Side-chain substitutions in a nanobody designed against ribosomal protein bS6

The target was small ribosomal subunit protein bS6 from Candidatus Paceibacterota.

Target sequence: MSLKILPKKEIRAYELTLLLPANLTSDELETARGELRELLKKHQATITEEADWGRKYLAYTIKHTGTRHNEANYLHWIVSTAPKQIAKLEFELHNAPRVIRHLLVVAEPKKNPAPTPTEEKQAV

Starting nanobody, numbered sequentially along the chain: QVQLVESGGGLVQVGGSLRLSCVVSGSTLGIKLMGWYRQAPGKRREMVADIFSDGFIIYAGSVKGRFTISRDNAKKTSYLQMNNVKPEDTGVYYCRLEKRGVYWGQGTQVTVSS

Co-folded model of the target and the binder:
Amino acid sequence: MSLKILPKKEIRAYELTLLLPANLTSDELETARGELRELLKKHQATITEEADWGRKYLAYTIKHTGTRHNEANYLHWIVSTAPKQIAKLEFELHNAPRVIRHLLVVAEPKKNPAPTPTEEKQAV
Amino acid sequence: QVQLVESGGGLVQVGGSLRLSCVVSGSTLGIKLMGWYRQAPGKRREMVADIFSDGFIIYAGSVKGRFTISRDNAKKTSYLQMNNVKPEDTGVYYCRLEKRGVYWGQGTQVTVSS
Repeated sequence: MSLKILPKKEIRAYELTLLLPANLTSDELETARGELRELLKKHQATITEEADWGRKYLAYTIKHTGTRHNEANYLHWIVSTAPKQIAKLEFELHNAPRVIRHLLVVAEPKKNPAPTPTEEKQAV
Repeated sequence: QVQLVESGGGLVQVGGSLRLSCVVSGSTLGIKLMGWYRQAPGKRREMVADIFSDGFIIYAGSVKGRFTISRDNAKKTSYLQMNNVKPEDTGVYYCRLEKRGVYWGQGTQVTVSS
């Protein structure tokens, strides 16, 4: 009965925050999104949700890759991949010239979900 | 296990000020981001302000210049100072924390009245 236990790839969900330059046109932003989707696909990362939280404003102007920024496009994606891919993803995101800042953390929707206005009466 | 408890919400008049607090219980090691979000009735939840572990701060355009996010690491607390409040600031304000995972507080109601 020893053959039932196989090595399995462990897959976890992650939240990915991305700040992209605000001076991108709509076409350029979509191109940047496509580049990021390909980067994730290269690391066997599946995107389960893509949210665009719109334009946000920095507390102060920063300089990134020779360009000054005082605002950014704020993207928030849910991605699933093996934890062993995370270090490589972090490295590539850090070096992606269109990414001002990223944050990649384990998603834990079950333990502390975002409060929902749902109304749920009682279950059975 | 990390828990977040917001406080400081309530009724405030247009043009007034209110300070929200979010206390973290549990370990604060490895916090990457603390933030404030809000949700008005019938609307989607929106980001209000984020402060990253290195001090990088970003705001929603609707609150820039009026709201200030800060943190006190010794007290394990994030603050949202709301100045010059407007009716559209009415909603439930949630504290959010990212470290190894994502954590949310229970929310605190802010109601702006004329």

All structures and outcomes below came from computational prediction, and none was confirmed by experiment.

The first design carried Ile58Met in CDR2, where the isoleucine had rested against target Leu19, Lys56, Tyr57, Leu58 and Tyr74. The substitution was predicted to be detrimental, and the starting design was retained. Methionine kept all of these contacts except Tyr57. Its flexible, unbranched chain may have fitted this largely nonpolar site less well than a branched one.

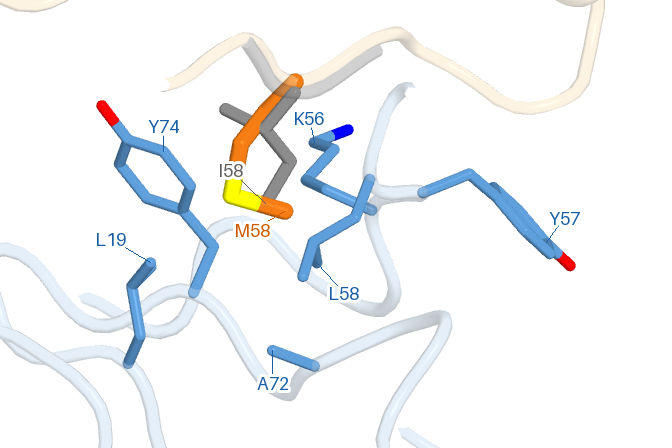
Ile58Met, with the old side chain in gray, the new one in orange, and target Leu19, Lys56, Tyr57, Leu58, Ala72 and Tyr74 in blue. Each close-up shows one of several predicted models, with close polar atoms joined by dashes; a bond that most other predictions lack is treated as absent in the text.

The next design combined Phe52Trp in CDR2 with Lys99Leu and Gly101Ala in CDR3. Phe52 had lain against target Arg101 and Leu103, whereas Lys99 had only grazed target Val105, and Gly101 target Val106 and Glu108. With these substitutions introduced, predicted affinity rose, and all three were carried forward. Trp52 additionally reached target Leu19 and His102, while both CDR3 residues stayed peripheral. Binder Lys32 lost contact with target Val105, as did binder Met47 with target Tyr74. The broader indole ring plausibly buried more surface, although its contribution was not isolated.

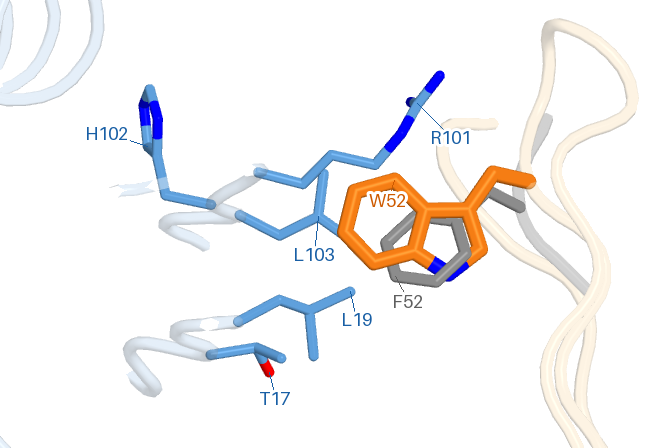
Phe52Trp with target Thr17, Leu19, Arg101, His102 and Leu103.

Tyr59Asp altered a CDR2 residue that touched target Ala59 and shared a backbone hydrogen bond with target Tyr57. The calculation suggested much poorer binding, and the substitution was discarded. The variant could not be placed reliably on the target. A small, charged side chain may have failed to support the backbone pairing as the aromatic ring had.

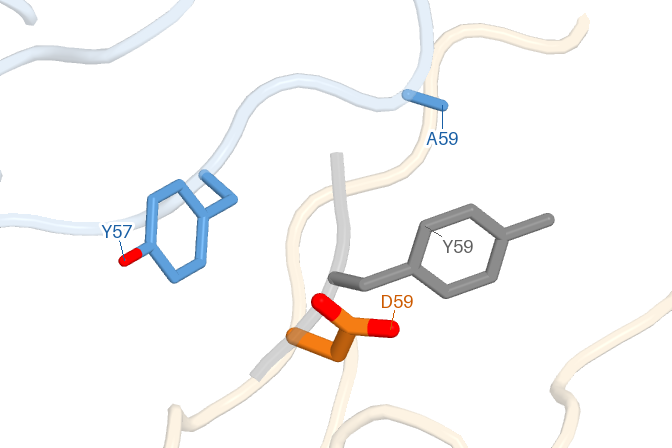
Tyr59Asp with target Tyr57 and Ala59.

Phe56Met replaced a CDR2 ring that contacted target Leu19, Leu58, Ile62 and Arg101. The variant's modelled affinity rose above that of the best design so far, and Met56 was adopted. Methionine gave up Ile62 and kept the other partners, so added contacts did not account for the gain. A slimmer nonpolar chain may have settled into this space more easily than a rigid ring.

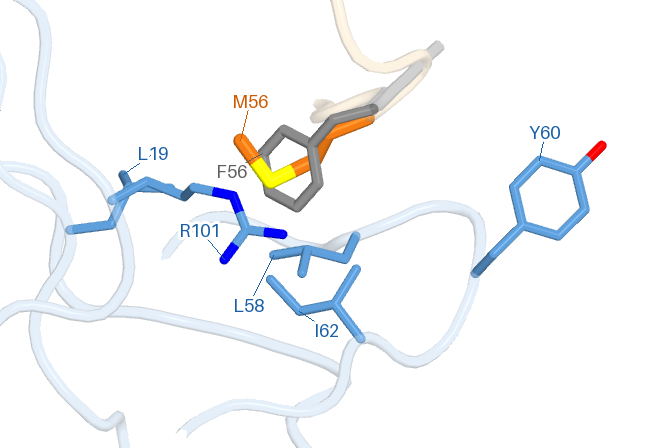
Phe56Met among target Leu19, Leu58, Tyr60, Ile62 and Arg101.

Asp54Asn changed the CDR2 residue that formed a salt bridge with target Arg101. This variant was predicted to engage the target far less strongly than the best design so far and was set aside. Asn54 made no salt bridge and merely brushed target Tyr60. Because asparagine is nearly the same size as aspartate, the result pointed to the negative charge as the important feature.

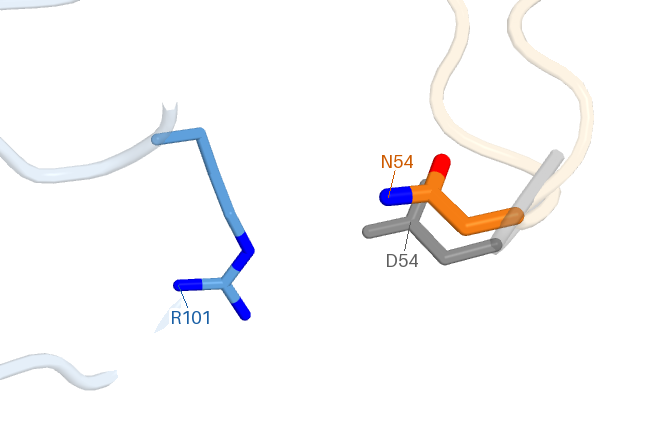
Asp54Asn with target Arg101.

Ile58Leu was made at a stage when the isoleucine contacted target Leu19, Lys56 and Tyr74. The computed verdict was beneficial, and the substitution was kept. The binder's new leucine held those contacts and also met target Leu58. Methionine had reached the same partners without benefit, so the advantage probably lay in shape, with leucine branching one carbon farther from the backbone than isoleucine.

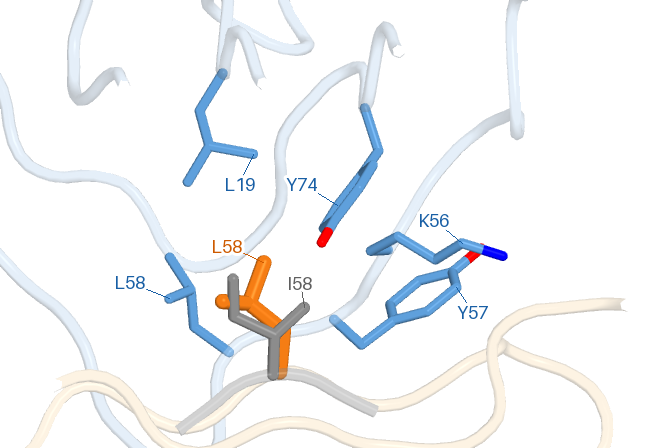
Ile58Leu among target Leu19, Lys56, Tyr57, Leu58 and Tyr74.

Asp50Pro replaced a CDR2 residue that was hydrogen-bonded to target Tyr74. With proline introduced, predicted affinity fell sharply, and Asp50 was retained. No dependable model of the complex emerged. The proline side chain cannot form that bond, and its ring may also have distorted the strand leading into the loop; the two effects could not be separated.

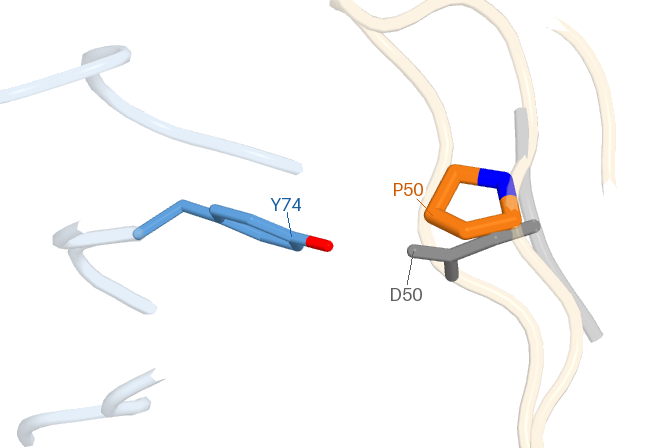
Asp50Pro with target Tyr74, the variant superimposed on the earlier design's pose.

Gly55Thr added a side chain at a CDR2 position whose backbone formed a hydrogen bond with target Tyr60. Modelling suggested much poorer binding, and the glycine was kept. Thr55 found no stable partner and the binder shifted on the target, separating binder Tyr37 from target Trp53 and binder Leu58 from target Tyr74. The turn probably required a backbone geometry that is easy for glycine but strained for a β-branched residue.

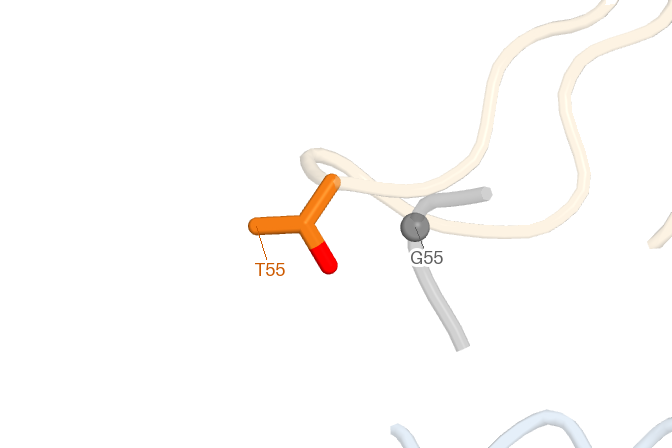
Gly55Thr, with the old binder superimposed on the new pose and no target residue near enough to draw.

Tyr59Trp enlarged the aromatic residue whose backbone paired with target Tyr57. The variant's expected affinity sank far below that of the best design so far, and it was dropped. The backbone bond survived, while binder Met56 exchanged its contact with target Leu19 for one with Tyr60. These modest changes did not readily explain so large a loss, although the bulkier ring may have disturbed the surrounding segment.

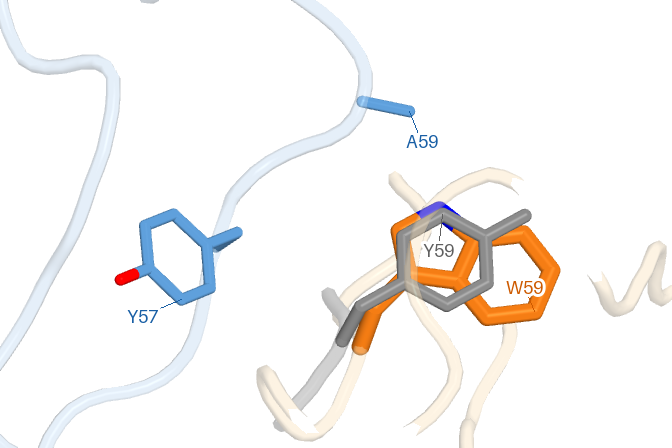
Tyr59Trp with target Tyr57 and Ala59.

Tyr59Asp was then tested in the binder that carried Met56 and Leu58, where Tyr59 still made its backbone bond to target Tyr57. The variant was computed to engage the target far less strongly than the best design so far and was not kept. As before, its position on the target remained uncertain. The recurrence suggested that aspartate was unsuitable here with either set of neighbors.

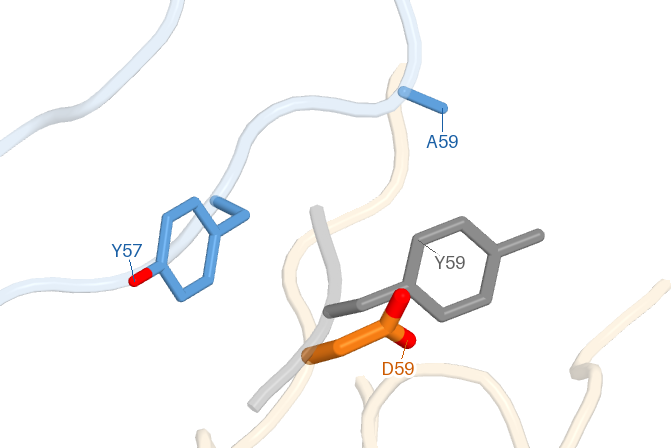
Tyr59Asp beside target Tyr57 and Ala59.

Leu33Phe changed a CDR1 residue that leaned on target Leu103. The prediction classed it as detrimental, and Leu33 stayed. Phenylalanine still contacted Leu103, but binder Glu98 now lay close to the similarly charged target Glu15. The larger ring may have nudged the interface into a less favorable arrangement without gaining a new partner.

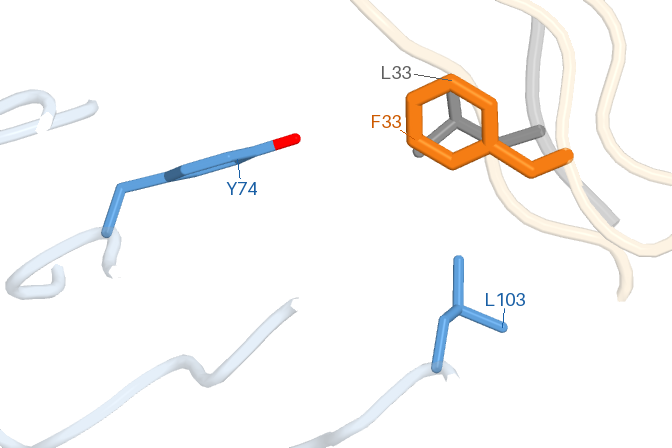
Leu33Phe with target Tyr74 and Leu103.

Another design combined Lys32Phe in CDR1 with Arg96His and Ala101Val in CDR3. Lys32 had contacted target Leu103, Arg96 had formed a salt bridge with target Glu15, and Ala101 had come to rest against target Val106. With all three introduced, modelled affinity fell steeply, and none was carried forward. The prediction did not settle on a binding arrangement. Loss of the salt bridge was a plausible cause, since histidine is shorter than arginine and mostly uncharged, but either other substitution could have contributed.

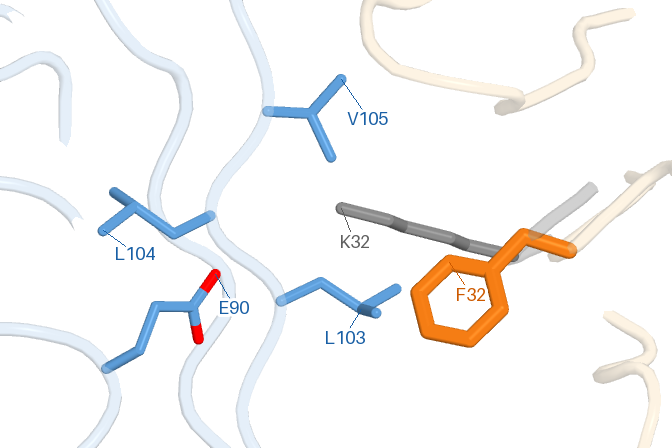
Lys32Phe with target Glu90, Leu103, Leu104 and Val105, the variant superimposed on the earlier design's pose.

Met56Leu replaced the methionine lying against target Leu19, Leu58 and Arg101. The calculation suggested essentially unchanged binding, so Met56 remained. Leucine kept target Leu58 and picked up Ile62 while losing Leu19 and Arg101. The site appeared to accept medium-sized aliphatic side chains without requiring one exact set of contacts.

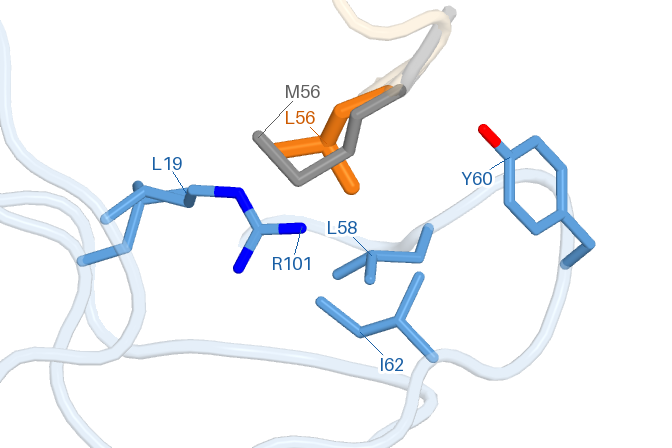
Met56Leu among target Leu19, Leu58, Tyr60, Ile62 and Arg101.

Tyr59Phe removed the hydroxyl from the residue paired by its backbone with target Tyr57. The variant's predicted affinity stayed about level with that of the best design so far, and Tyr59 was left in place. Phe59 preserved the backbone bond and touched target Ala59. The hydroxyl therefore seemed dispensable, and comparison with aspartate and tryptophan implied a preference for a single aromatic ring.

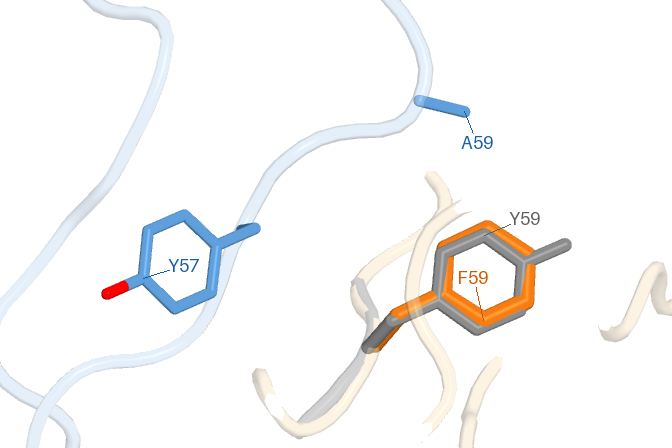
Tyr59Phe with target Tyr57 and Ala59.

Met56Glu placed a carboxylate at the position contacting target Leu19, Leu58 and Arg101. In the prediction, this variant engaged the target far less strongly than the best design so far, and it was rejected. No trustworthy contacts could be assigned. Although target Arg101 offered an opposite charge, the cost of burying glutamate beside two leucines probably outweighed any attraction.

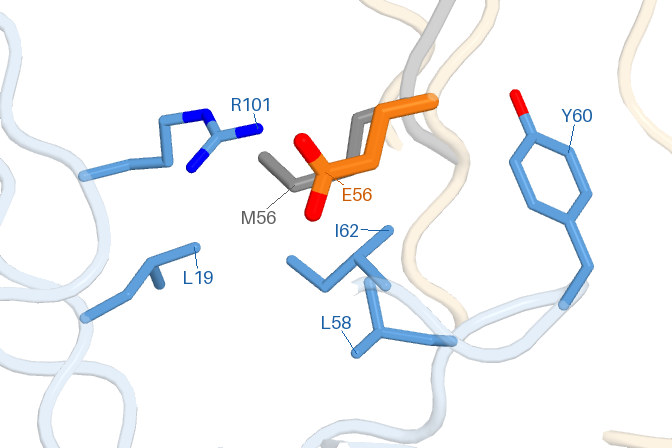
Met56Glu with target Leu19, Leu58, Tyr60, Ile62 and Arg101, the variant superimposed on the earlier design's pose.

Leu33Thr put a smaller, polar residue at the CDR1 contact with target Leu103. It was computed to be strongly detrimental and was not adopted. Threonine scarcely reached Leu103, and the hydrogen bond between binder Asp50 and target Tyr74 disappeared. Binder Glu98 again approached target Glu15, while binder Trp104 gained a contact with target Pro115. Together with the phenylalanine result, this suggested that position 33 needed a nonpolar side chain of about leucine's size.

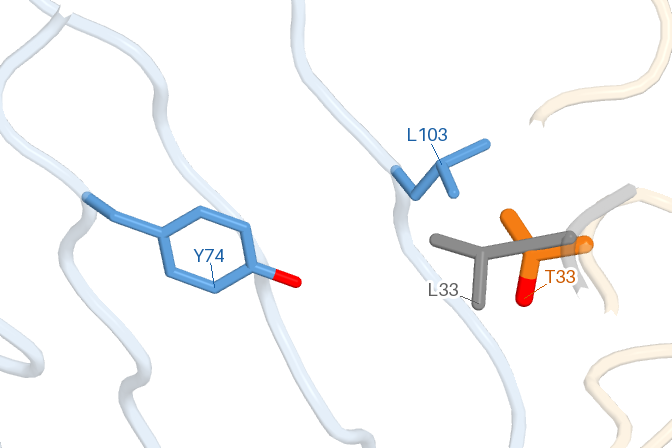
Leu33Thr with target Tyr74 and Leu103.

Trp52Phe, Met56Ile and Leu58Ile were made together in CDR2. Trp52 had spanned target Thr17, Leu19, Arg101, His102 and Leu103; Met56 had touched target Leu19, Leu58 and Arg101; and binder Leu58 had met target Leu19, Lys56, Leu58 and Tyr74. With these substitutions, expected affinity fell, and the best design so far stood. Phe52 retained only target Leu19 and Leu103. Ile56 contacted target Ile62 and Arg101 and made a backbone hydrogen bond to Tyr60, while Ile58 kept its predecessor's partners and added target Tyr57. Reduced coverage by the smaller ring was a possible reason, but no single substitution could be held responsible.

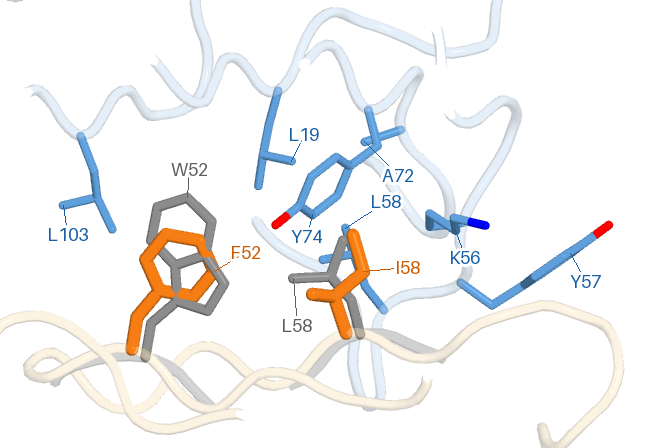
Leu58Ile and Trp52Phe with target Leu19, Lys56, Tyr57, Leu58, Ala72, Tyr74 and Leu103.

A further design combined Leu58Val, Tyr59Ile and Ala101Val. Binder Leu58 had sat among target Leu19, Lys56, Leu58 and Tyr74, Tyr59 had paired with the backbone of target Tyr57, and Ala101 had touched target Val106. Modelling suggested much poorer binding, and the set was discarded. Val58 no longer reached target Leu19, and Ile59 kept the backbone bond while also lying against target Tyr57. Val101 still touched target Val106. Elsewhere, binder Met56 lost target Leu58, and binder Glu98 neared target Glu15. The shorter chain at position 58 and the missing ring at 59 may both have mattered, although none of the three changes was tested alone.

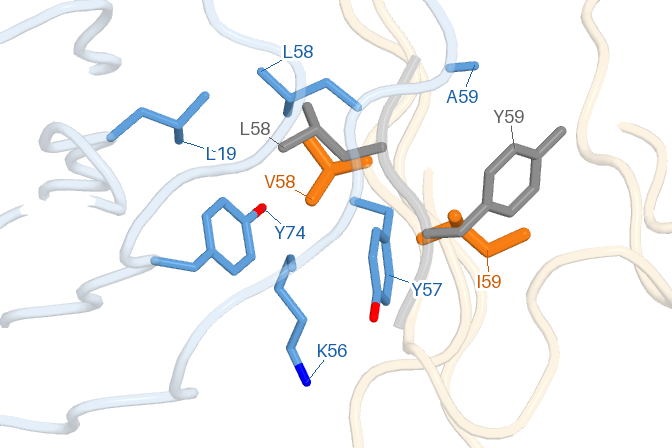
Leu58Val and Tyr59Ile with target Leu19, Lys56, Tyr57, Leu58, Ala59 and Tyr74.

The best design overall carried Phe52Trp, Phe56Met, Ile58Leu, Lys99Leu and Gly101Ala. It was predicted to bind far better than the starting nanobody, and its interface was modelled with confidence.

Final sequence: QVQLVESGGGLVQVGGSLRLSCVVSGSTLGIKLMGWYRQAPGKRREMVADIWSDGMILYAGSVKGRFTISRDNAKKTSYLQMNNVKPEDTGVYYCRLELRAVYWGQGTQVTVSS

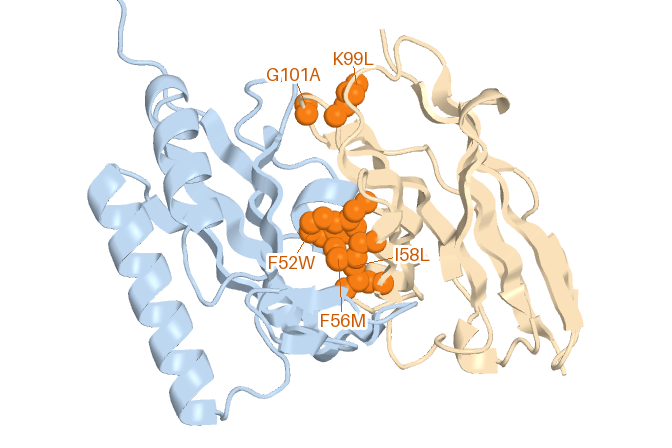
The whole final complex, with the target in pale blue, the binder in pale orange and the side chains that differ from the start as orange spheres.

Taken together, the predictions favored a binder whose CDR2 covered the nonpolar strand surface around target Leu19, Leu58 and Leu103. The preferred binder residues were methionine or leucine at position 56, leucine at 58 and, in CDR1, leucine at 33. Tryptophan gave broad coverage at 52, although its benefit was seen only alongside other substitutions. Tyrosine or phenylalanine suited position 59, whose backbone, together with that of binder Ile57, paired with target Tyr57 and Ala59, respectively.

Around this core, the predictions favored keeping binder Asp54 opposite target Arg101, Asp50 bonded to target Tyr74, and glycine at 55. In CDR3, the best design also retained backbone bonds from Arg100 and Val102 to target Val106 and the salt bridge from Arg96 to target Glu15, though none was tested in isolation. The changes to avoid, by these predictions, were a negative charge at binder position 56 or 59, tryptophan at 59, methionine at 58, a bulkier or a small polar residue at 33, loss of the charge at 54, and backbone-restricting residues such as proline at 50 or threonine at 55.